The target is a DUF1064 domain-containing protein from Bacteroidota, and the sequence used here may be just one domain of it. Its site consists of a helix bearing arginines and hydrophobic side chains, the loop that follows, and the C-terminal strand. The binder is a nanobody.

Target sequence: MTYNKKYFSNKRTNKFNAKKTEYNGRYYDSILEANYAEQLDWRIKAGEIKEVIPQYKISIDVDSVHIANYYMDFKVILSDGTIEMHEVKGMETPLWRMKWRLSIALNPDWKFVLIK

Starting nanobody: EVQLVESGGGLVQPGGSLRLSCAASGVTSSIIVMGWFRQAPGKGREFVATHLDLGGGGRTNYADSVKGRFTISRDNAGNSVYLQMNSLRAEDTAVYYCLFKTESSGDIIVVYNYWGQGTQVTVSS

Co-folded model of the target and the binder:
């Protein structure tokens, strides 16, 4: 499966990055996030995606000890049942990268996609 | 083309030991997770152990059912993962699969999952 930034990046982020953006009755933290939500909706209409859950909470627990929560921008359930976690990331911090990699390691059946 | 080949399975008596190996070929991206999973007849695939690459060192995680008995390790060259299984029990009988997760580079990062074909472990008197 191929992901194409050109398909997902048809808007520039600019002076409105800190302002919430409305799409289809929901507010998103950035223009990029809202544009990506629109792209996911088109994939739902095309029959590729069954369901999209915005702001999906992943509980990161190691050895029954709660380490952190990670709020993924989108949980994407494909029509064949495949679960994908999609993140539209503006800034990568060391804490965020730790959560990202832990989530990947602890959830072997999920596919992860990061759009920078 | 990425291929994973498991080896080291077999028949062993309770209390015995086995060492599983998984070797990857054709890997061109960074391997960020190596792991072992198992599937017993009539059950879903279950987690056994993972090794997570955190840069300055790795972190290992184990299912509660195997802690203290199983040890995951990796080759310093980075393309092989091992599972040392000690004090084996009948309930450890399963097909064991290795898993590699890789992280692509660029503006769109995709984490790919590669599964081996599996190796049978049978613990029986």
């Amino acid at each position: 499966m191929t992901y194409n930034k050109k398909y997902f990046s048809n808007k520039r982020t600019n002076k409105f990055n800190a302002k919430k953006t409305e799409y289809n009755g929901r507010y998103y933290d950035s223009i990029l996030e809202a544009n990506y939500a629109e792209q996911l909706d088109w994939r739902i209409k095309a029959g590729e995606i069954k369901e999209v859950i915005p702001q999906y909470k992943i509980s990161i627990d190691v050895d029954s000890v709660h380490i952190a929560n990670y709020y993924m921008d989108f949980k994407v359930i494909l029509s064949d049942g495949t679960i994908e976690m999609h993140e539209v990331k503006g800034m990568e911090t060391p804490l965020w990268r730790m959560k990202w990699r832990l989530s990947i390691a602890l959830n072997p059946d999920w596919k992860f996609v990061l759009i920078k | 083309e990425v291929q994973l080949v498991e080896s080291g399975g077999g028949l062993v008596q309770p209390g015995g030991s086995l060492r599983l190996s998984c070797a990857a070929s054709g890997v061109t991206s960074s391997i960020i997770v190596m792991g072992w999973f198992r599937q017993a007849p009539g059950k879903g695939r279950e987690f056994v152990a993972t090794h997570l690459d955190l840069g300055g060192g790795g972190r290992t995680n184990y299912a509660d059912s195997v802690k203290g008995r199983f040890t995951i390790s990796r080759d310093n060259a980075g393309n092989s993962v091992y599972l040392q299984m000690n004090s084996l029990r009948a309930e450890d009988t399963a097909v064991y699969y290795c898993l590699f997760k890789t992280e692509s580079s660029g503006d769109i990062i995709v984490v790919y999952n590669y599964w081996g074909q599996g190796t049978q472990v049978t613990v029986s008197s």

Numbering is sequential along each chain and follows no antibody scheme. All structures and effects on binding are computed, with each outcome judged from a predicted interface and none measured. Each trial mutates the reference, meaning the best design so far, which at first is the starting nanobody.

Trial 1, T50S/L52Y/E103L/V111R, is predicted to destabilize the complex severely. In the reference, binder E103 hydrogen-bonds to target W100 and forms a salt bridge with target R101, while binder V111 rests against target I104 and F112. Leucine cannot make those polar bonds, and arginine brings charge to a hydrophobic patch. Either could be responsible, but the variant has no reliable pose to inspect.

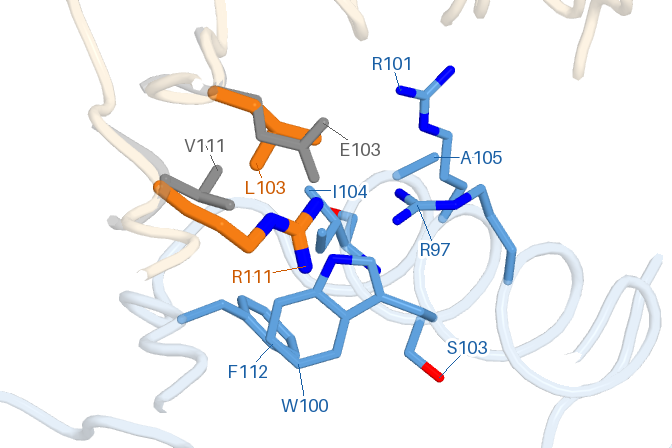
V111R and E103L overlaid on the earlier pose near target W100, R101, I104 and F112, with old side chains gray, new ones orange and target residues blue. The close-ups each come from a single predicted structure, whose polar contacts are dashed; the description keeps to bonds found in a majority of the models.

Trial 2, I32Y/V33I/K101L/I108T, is predicted to bind far worse, and its placement is uncertain. Binder K101 normally hydrogen-bonds to the backbone of target I104, N107, P108 and W110, which a leucine side chain cannot do. The other mutations alter contacts with the target helix and with target Y3 and K5, so they may share the blame.

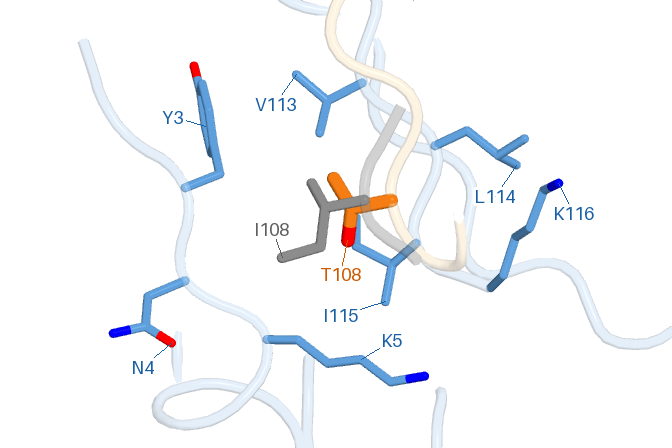
I108T overlaid on the earlier pose, near target Y3, K5 and V113 to K116.

With S29F/M34S/L52I/T102V in trial 3, predicted affinity increases, and this design becomes the reference. In CDR2, binder L52 lies against target R101, L102 and A105, whereas isoleucine keeps only the A105 contact. The other mutated positions have no consistent contact with the target before or after, so the contacts do not explain the gain.

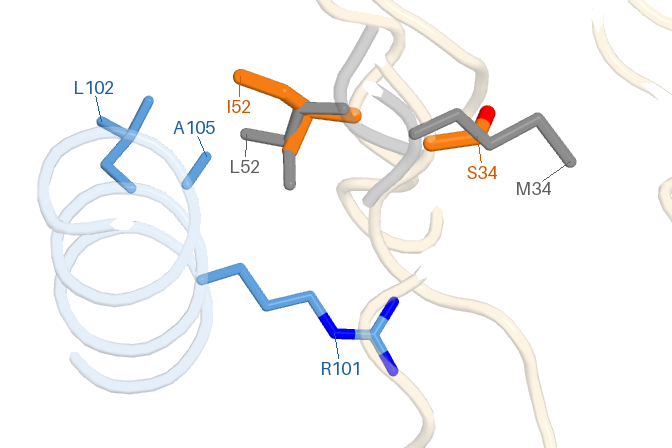
L52I and M34S, with target R101, L102 and A105.

Trial 4 puts L99F/D107E/I109K/V111F into CDR3 and is predicted to be highly damaging. Binder I109 and V111 pair backbone to backbone with target L114 and F112, and binder L99 sits against target P108. No dependable pose emerges. Plausibly the phenylalanines crowd the interface, or the new lysine is repelled by target K116.

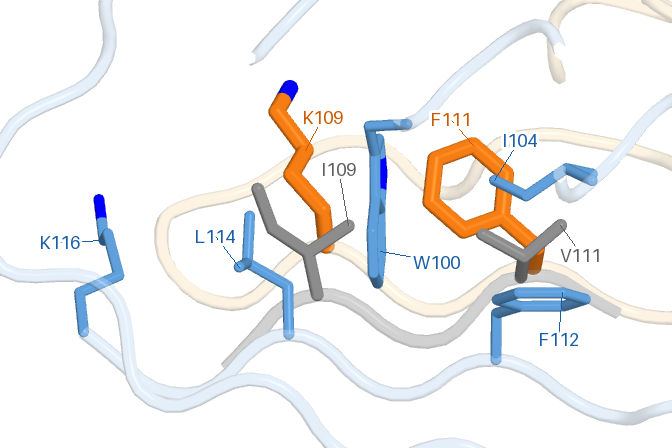
V111F and I109K, with target I104, F112, L114 and K116.

In trial 5, V33P alone sharply decreases predicted affinity. The CDR1 valine contacts target A105, and the proline variant cannot be placed with confidence. Proline lacks a backbone NH and restricts the chain, so it may distort the part of the nanobody that meets the helix.

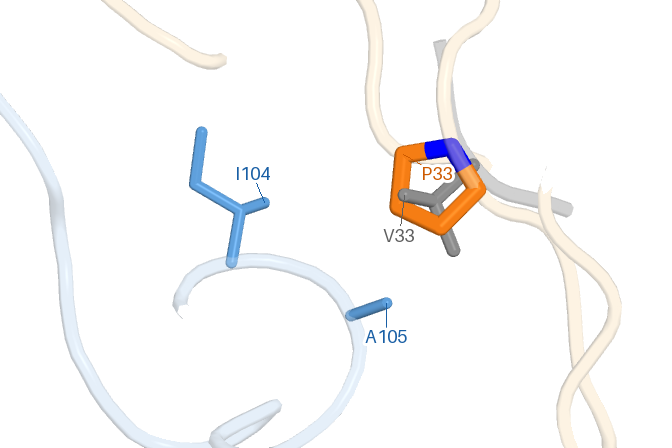
V33P, with target I104 and A105.

Trial 6, I108L, is predicted to destabilize the complex strongly, leaving no well-defined pose. In the current reference, this CDR3 isoleucine only grazes target V113 and L114, too little to explain the loss. Its β-branched side chain may help keep CDR3 extended along the target strand.

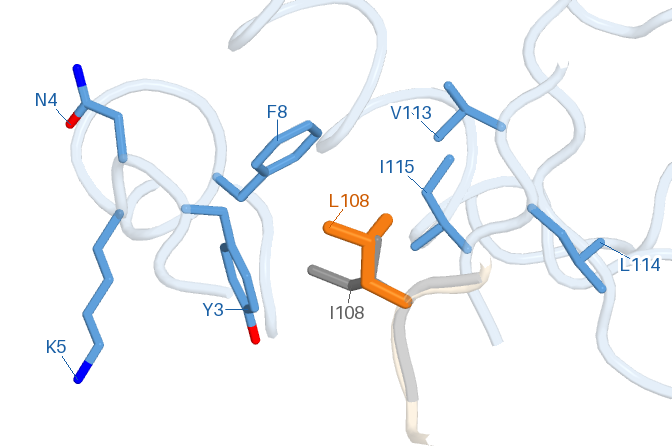
I108L, with target Y3, K5 and V113 to I115.

L54T/G106K/D107E/N113V, in trial 7, is predicted to bind much worse. Binder N113 hydrogen-bonds to the backbone of target P108 and W110, and valine has no polar side chain to do so. G106K also puts a positive charge near target K116. Without a trustworthy pose, both remain only possible causes.

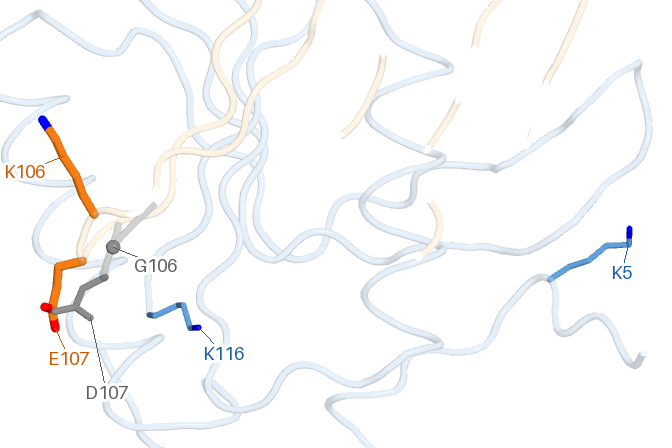
D107E and G106K, with target K5 and K116.

Trial 8, G58D, is predicted to stabilize the complex greatly and is carried forward into the reference. Neither glycine nor aspartate at this CDR2 position makes a lasting target contact. Nearby, however, binder I52 gains contact with target R101, and binder L54 with target M98. The effect seems indirect: replacing a flexible glycine may favor a loop shape that fits the helix, and the negative charge may suit this basic surface.

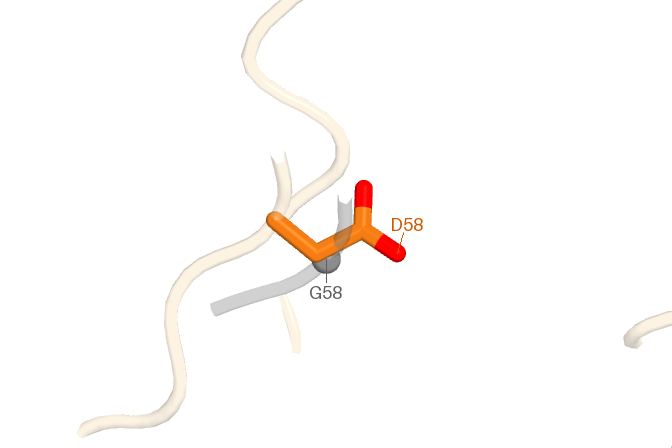
G58D, with no target residue close enough to be drawn.

Predicted affinity falls steeply with R59I/L99A/I108L/I109V in trial 9. Binder R59 gives up its salt bridge with target D63. Alanine at binder position 99 no longer reaches target P108, and framework F37 loses that contact too. Binder residue 108 shifts from target I115 to V113, while V109 keeps the isoleucine's contacts. The lost interactions may matter, although I108L was already damaging by itself in trial 6.

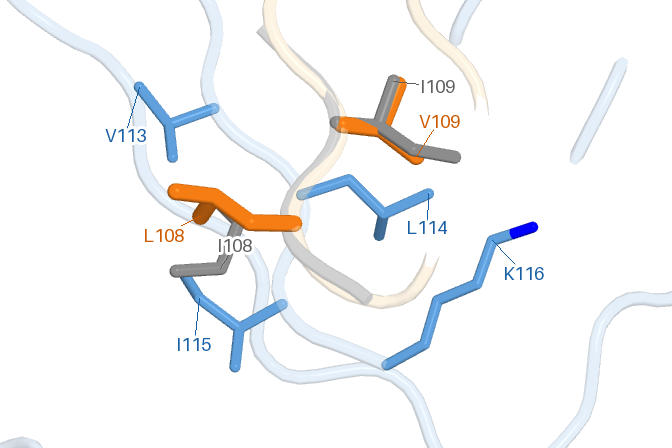
I109V and I108L, with target V113 to K116.

Trial 10, I52M/L54H/R59Y/L99M, is predicted to be very damaging. Binder M52 touches target R101 but not A105, H54 leaves target M98 and L102, and M99 leaves target P108. The salt bridges from binder R59 to target D63 and from binder D53 to target R101 also disappear. The hold on both helix and loop appears to loosen, with no one mutation identifiable as the cause.

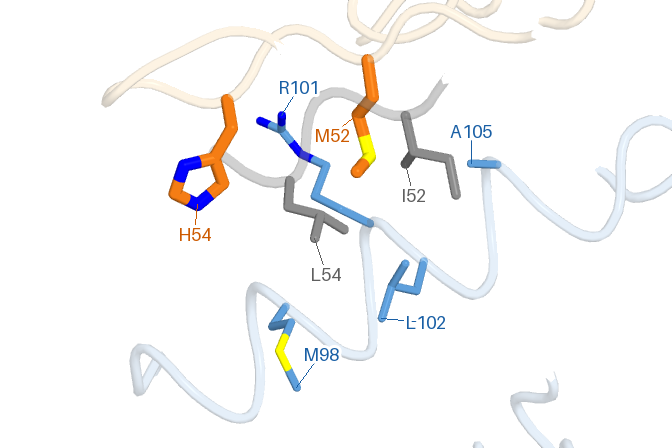
I52M and L54H, with target M98, R101, L102 and A105.

In trial 11, L54V/L99I/E103Q/N113D is predicted to bind far worse and has no clear pose. Binder E103 in the reference forms salt bridges with target R97 and R101, which neutral glutamine cannot keep. Aspartate at binder position 113 cannot donate hydrogen bonds to the target backbone as asparagine does. These swaps preserve size, so charge and bonding may be the issue, though the two leucine replacements could also contribute.

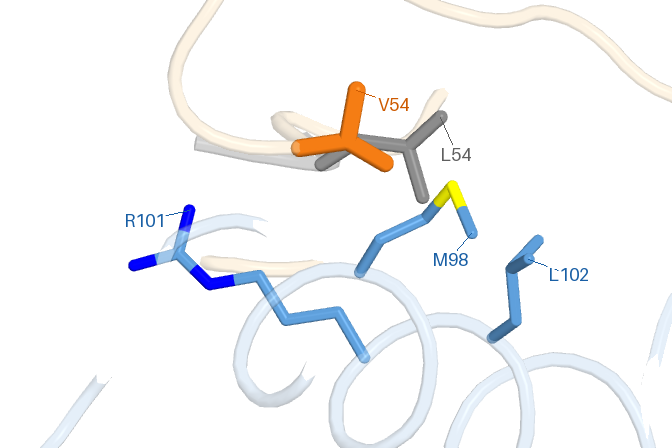
L54V, with target M98, R101 and L102.

Trial 12, L54V/E103Y/I109E/Y112N, brings a large decrease in predicted affinity. It removes the binder's charge at position 103, opposite the target arginines, and puts a carboxylate where binder I109 lies against target L114 and K116. The variant's position is unresolved, but lost salt bridges and poorer hydrophobic packing are reasonable suspects.

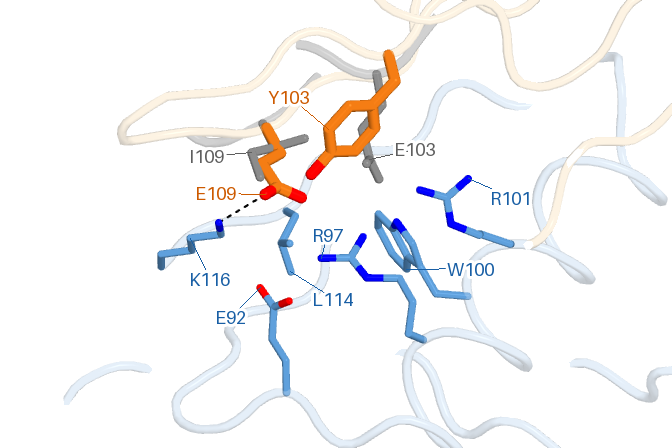
I109E and E103Y, with target R97, W100, R101, L114 and K116.

I52W/L54I/L99N/E103S, in trial 13, is predicted to destabilize the complex badly, and no convincing pose is found. Tryptophan may be too large for the space binder I52 fills beside target R101 and A105. Asparagine offers target P108 a polar neighbor in place of leucine, and serine cannot form the glutamate's salt bridges.

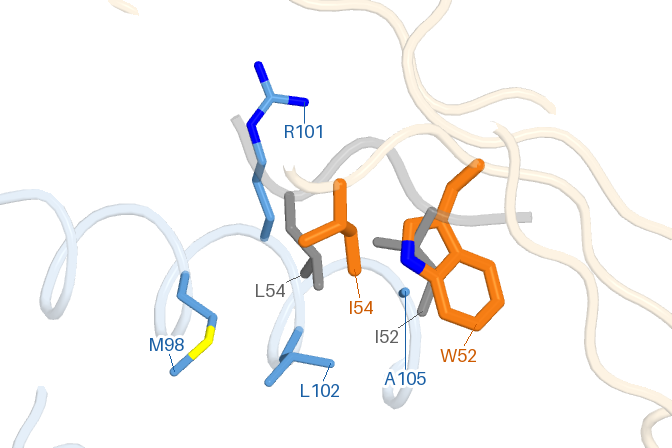
I52W and L54I, with target M98, R101, L102 and A105.

Trial 14 makes the single mutation K101V, which is predicted to be severely damaging. The binder lysine hydrogen-bonds to the backbone of target I104, N107, P108 and W110 and lies against I104 and P108, whereas valine merely brushes I104. Binder L99 also loses target P108, and binder N113 loses its bond to target W110. Carbonyls at the end of a helix are good partners for an ammonium group, so the lysine probably anchors this region.

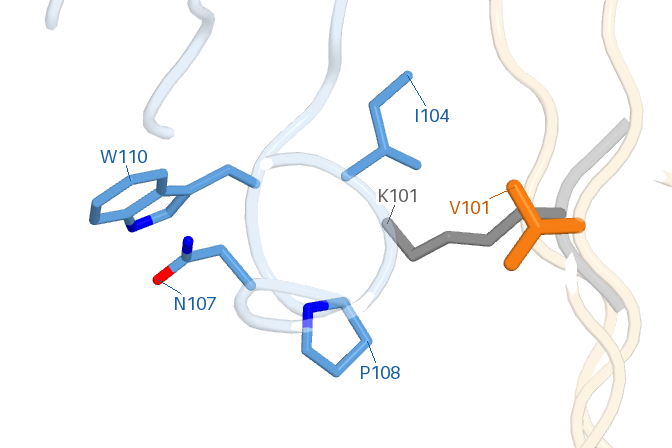
K101V, with target I104, N107, P108 and W110.

With V110A in trial 15, the nanobody is predicted to bind much worse and has no reliable placement. Binder V110 makes only marginal contact with target F112, which does not account for so large an effect. As at binder position 108, a β-branched residue may support the extended shape of CDR3.

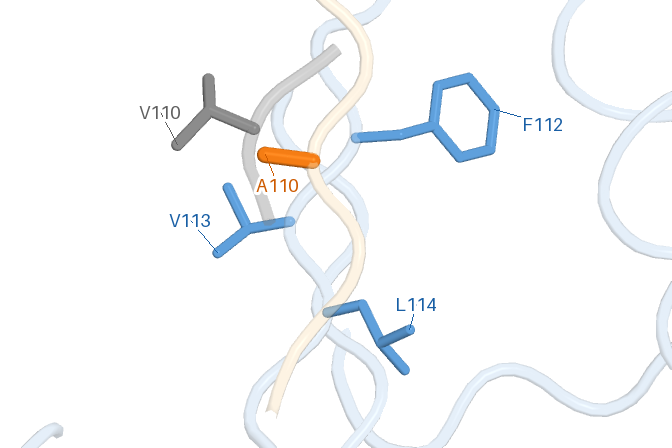
V110A overlaid on the earlier pose, near target F112, V113 and L114.

Trial 16, L54F/D107Y/I109V/N113G, is predicted to bind worse, though not drastically. Binder Y107 and V109 preserve the backbone pairing with the target strand, and the tyrosine adds contact with target K116. Binder F54 keeps target M98 but loses L102, which binder I52 picks up, and binder N61 and D64 gain contacts with target V62 and D63. On the other hand, G113 drops the asparagine's hydrogen bonds, binder I32 and K101 respectively lose packing and a hydrogen bond with target I104, and binder D53 loses its salt bridge to target R101. The losses apparently outweigh the gains.

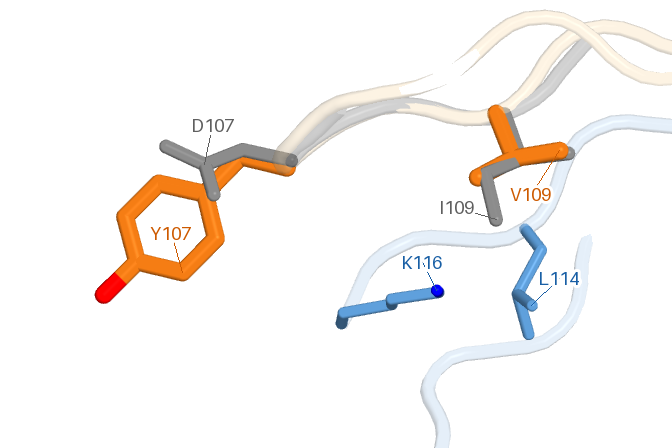
I109V and D107Y, with target L114 and K116.

For L54I/G55D/E103R/N113M in trial 17, predicted affinity decreases greatly and the pose is uncertain. Arginine at binder position 103 would face target R97 and R101, likely turning attraction into repulsion. Methionine also cannot reproduce the hydrogen bonds of binder N113. The part played by the CDR2 mutations cannot be separated from these.

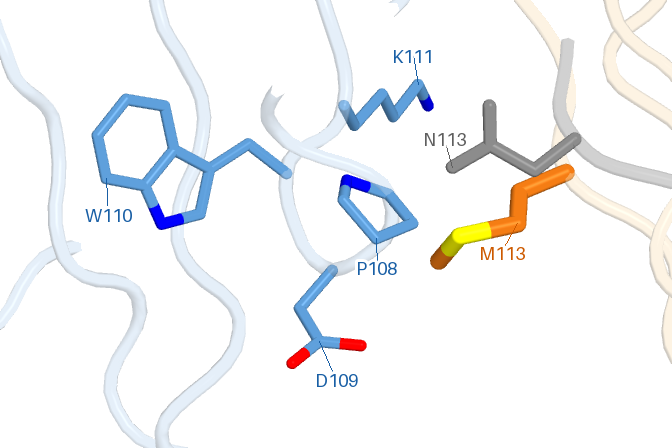
N113M, with target P108 to K111.

The best design overall is that of trial 8. It carries S29F/M34S/L52I/G58D/T102V, has a confidently modelled interface, and is predicted to bind far better than the starting nanobody.

Final nanobody: EVQLVESGGGLVQPGGSLRLSCAASGVTFSIIVSGWFRQAPGKGREFVATHIDLGGGDRTNYADSVKGRFTISRDNAGNSVYLQMNSLRAEDTAVYYCLFKVESSGDIIVVYNYWGQGTQVTVSS

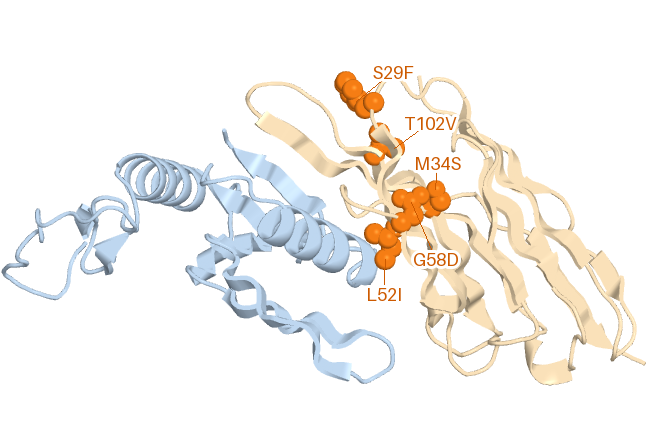
The whole final complex, with the target pale blue, the binder pale orange and side chains that differ from the start as orange spheres.

Against this target, the predictions favor a CDR3 that pairs with the backbone of target F112, L114 and K116, with β-branched hydrophobic residues at binder positions 108 to 111. They favor lysine at binder position 101 to bond with the end of the target helix, and valine at 33 against target A105. On the weaker evidence of combined mutations, they also favor binder N113 as a donor to the target loop, E103 opposite target R97 and R101, L99 on target P108, R59 near target D63, and aliphatic I52 and L54 along the helix.

The predicted gains come mostly from positions outside direct contact, most clearly aspartate at binder position 58. The mutations to avoid are V33P, K101V, I108L and V110A, each predicted to be highly damaging alone. Removing the negative charge at binder position 103, or adding charge at 109 or 111, is probably unfavorable too.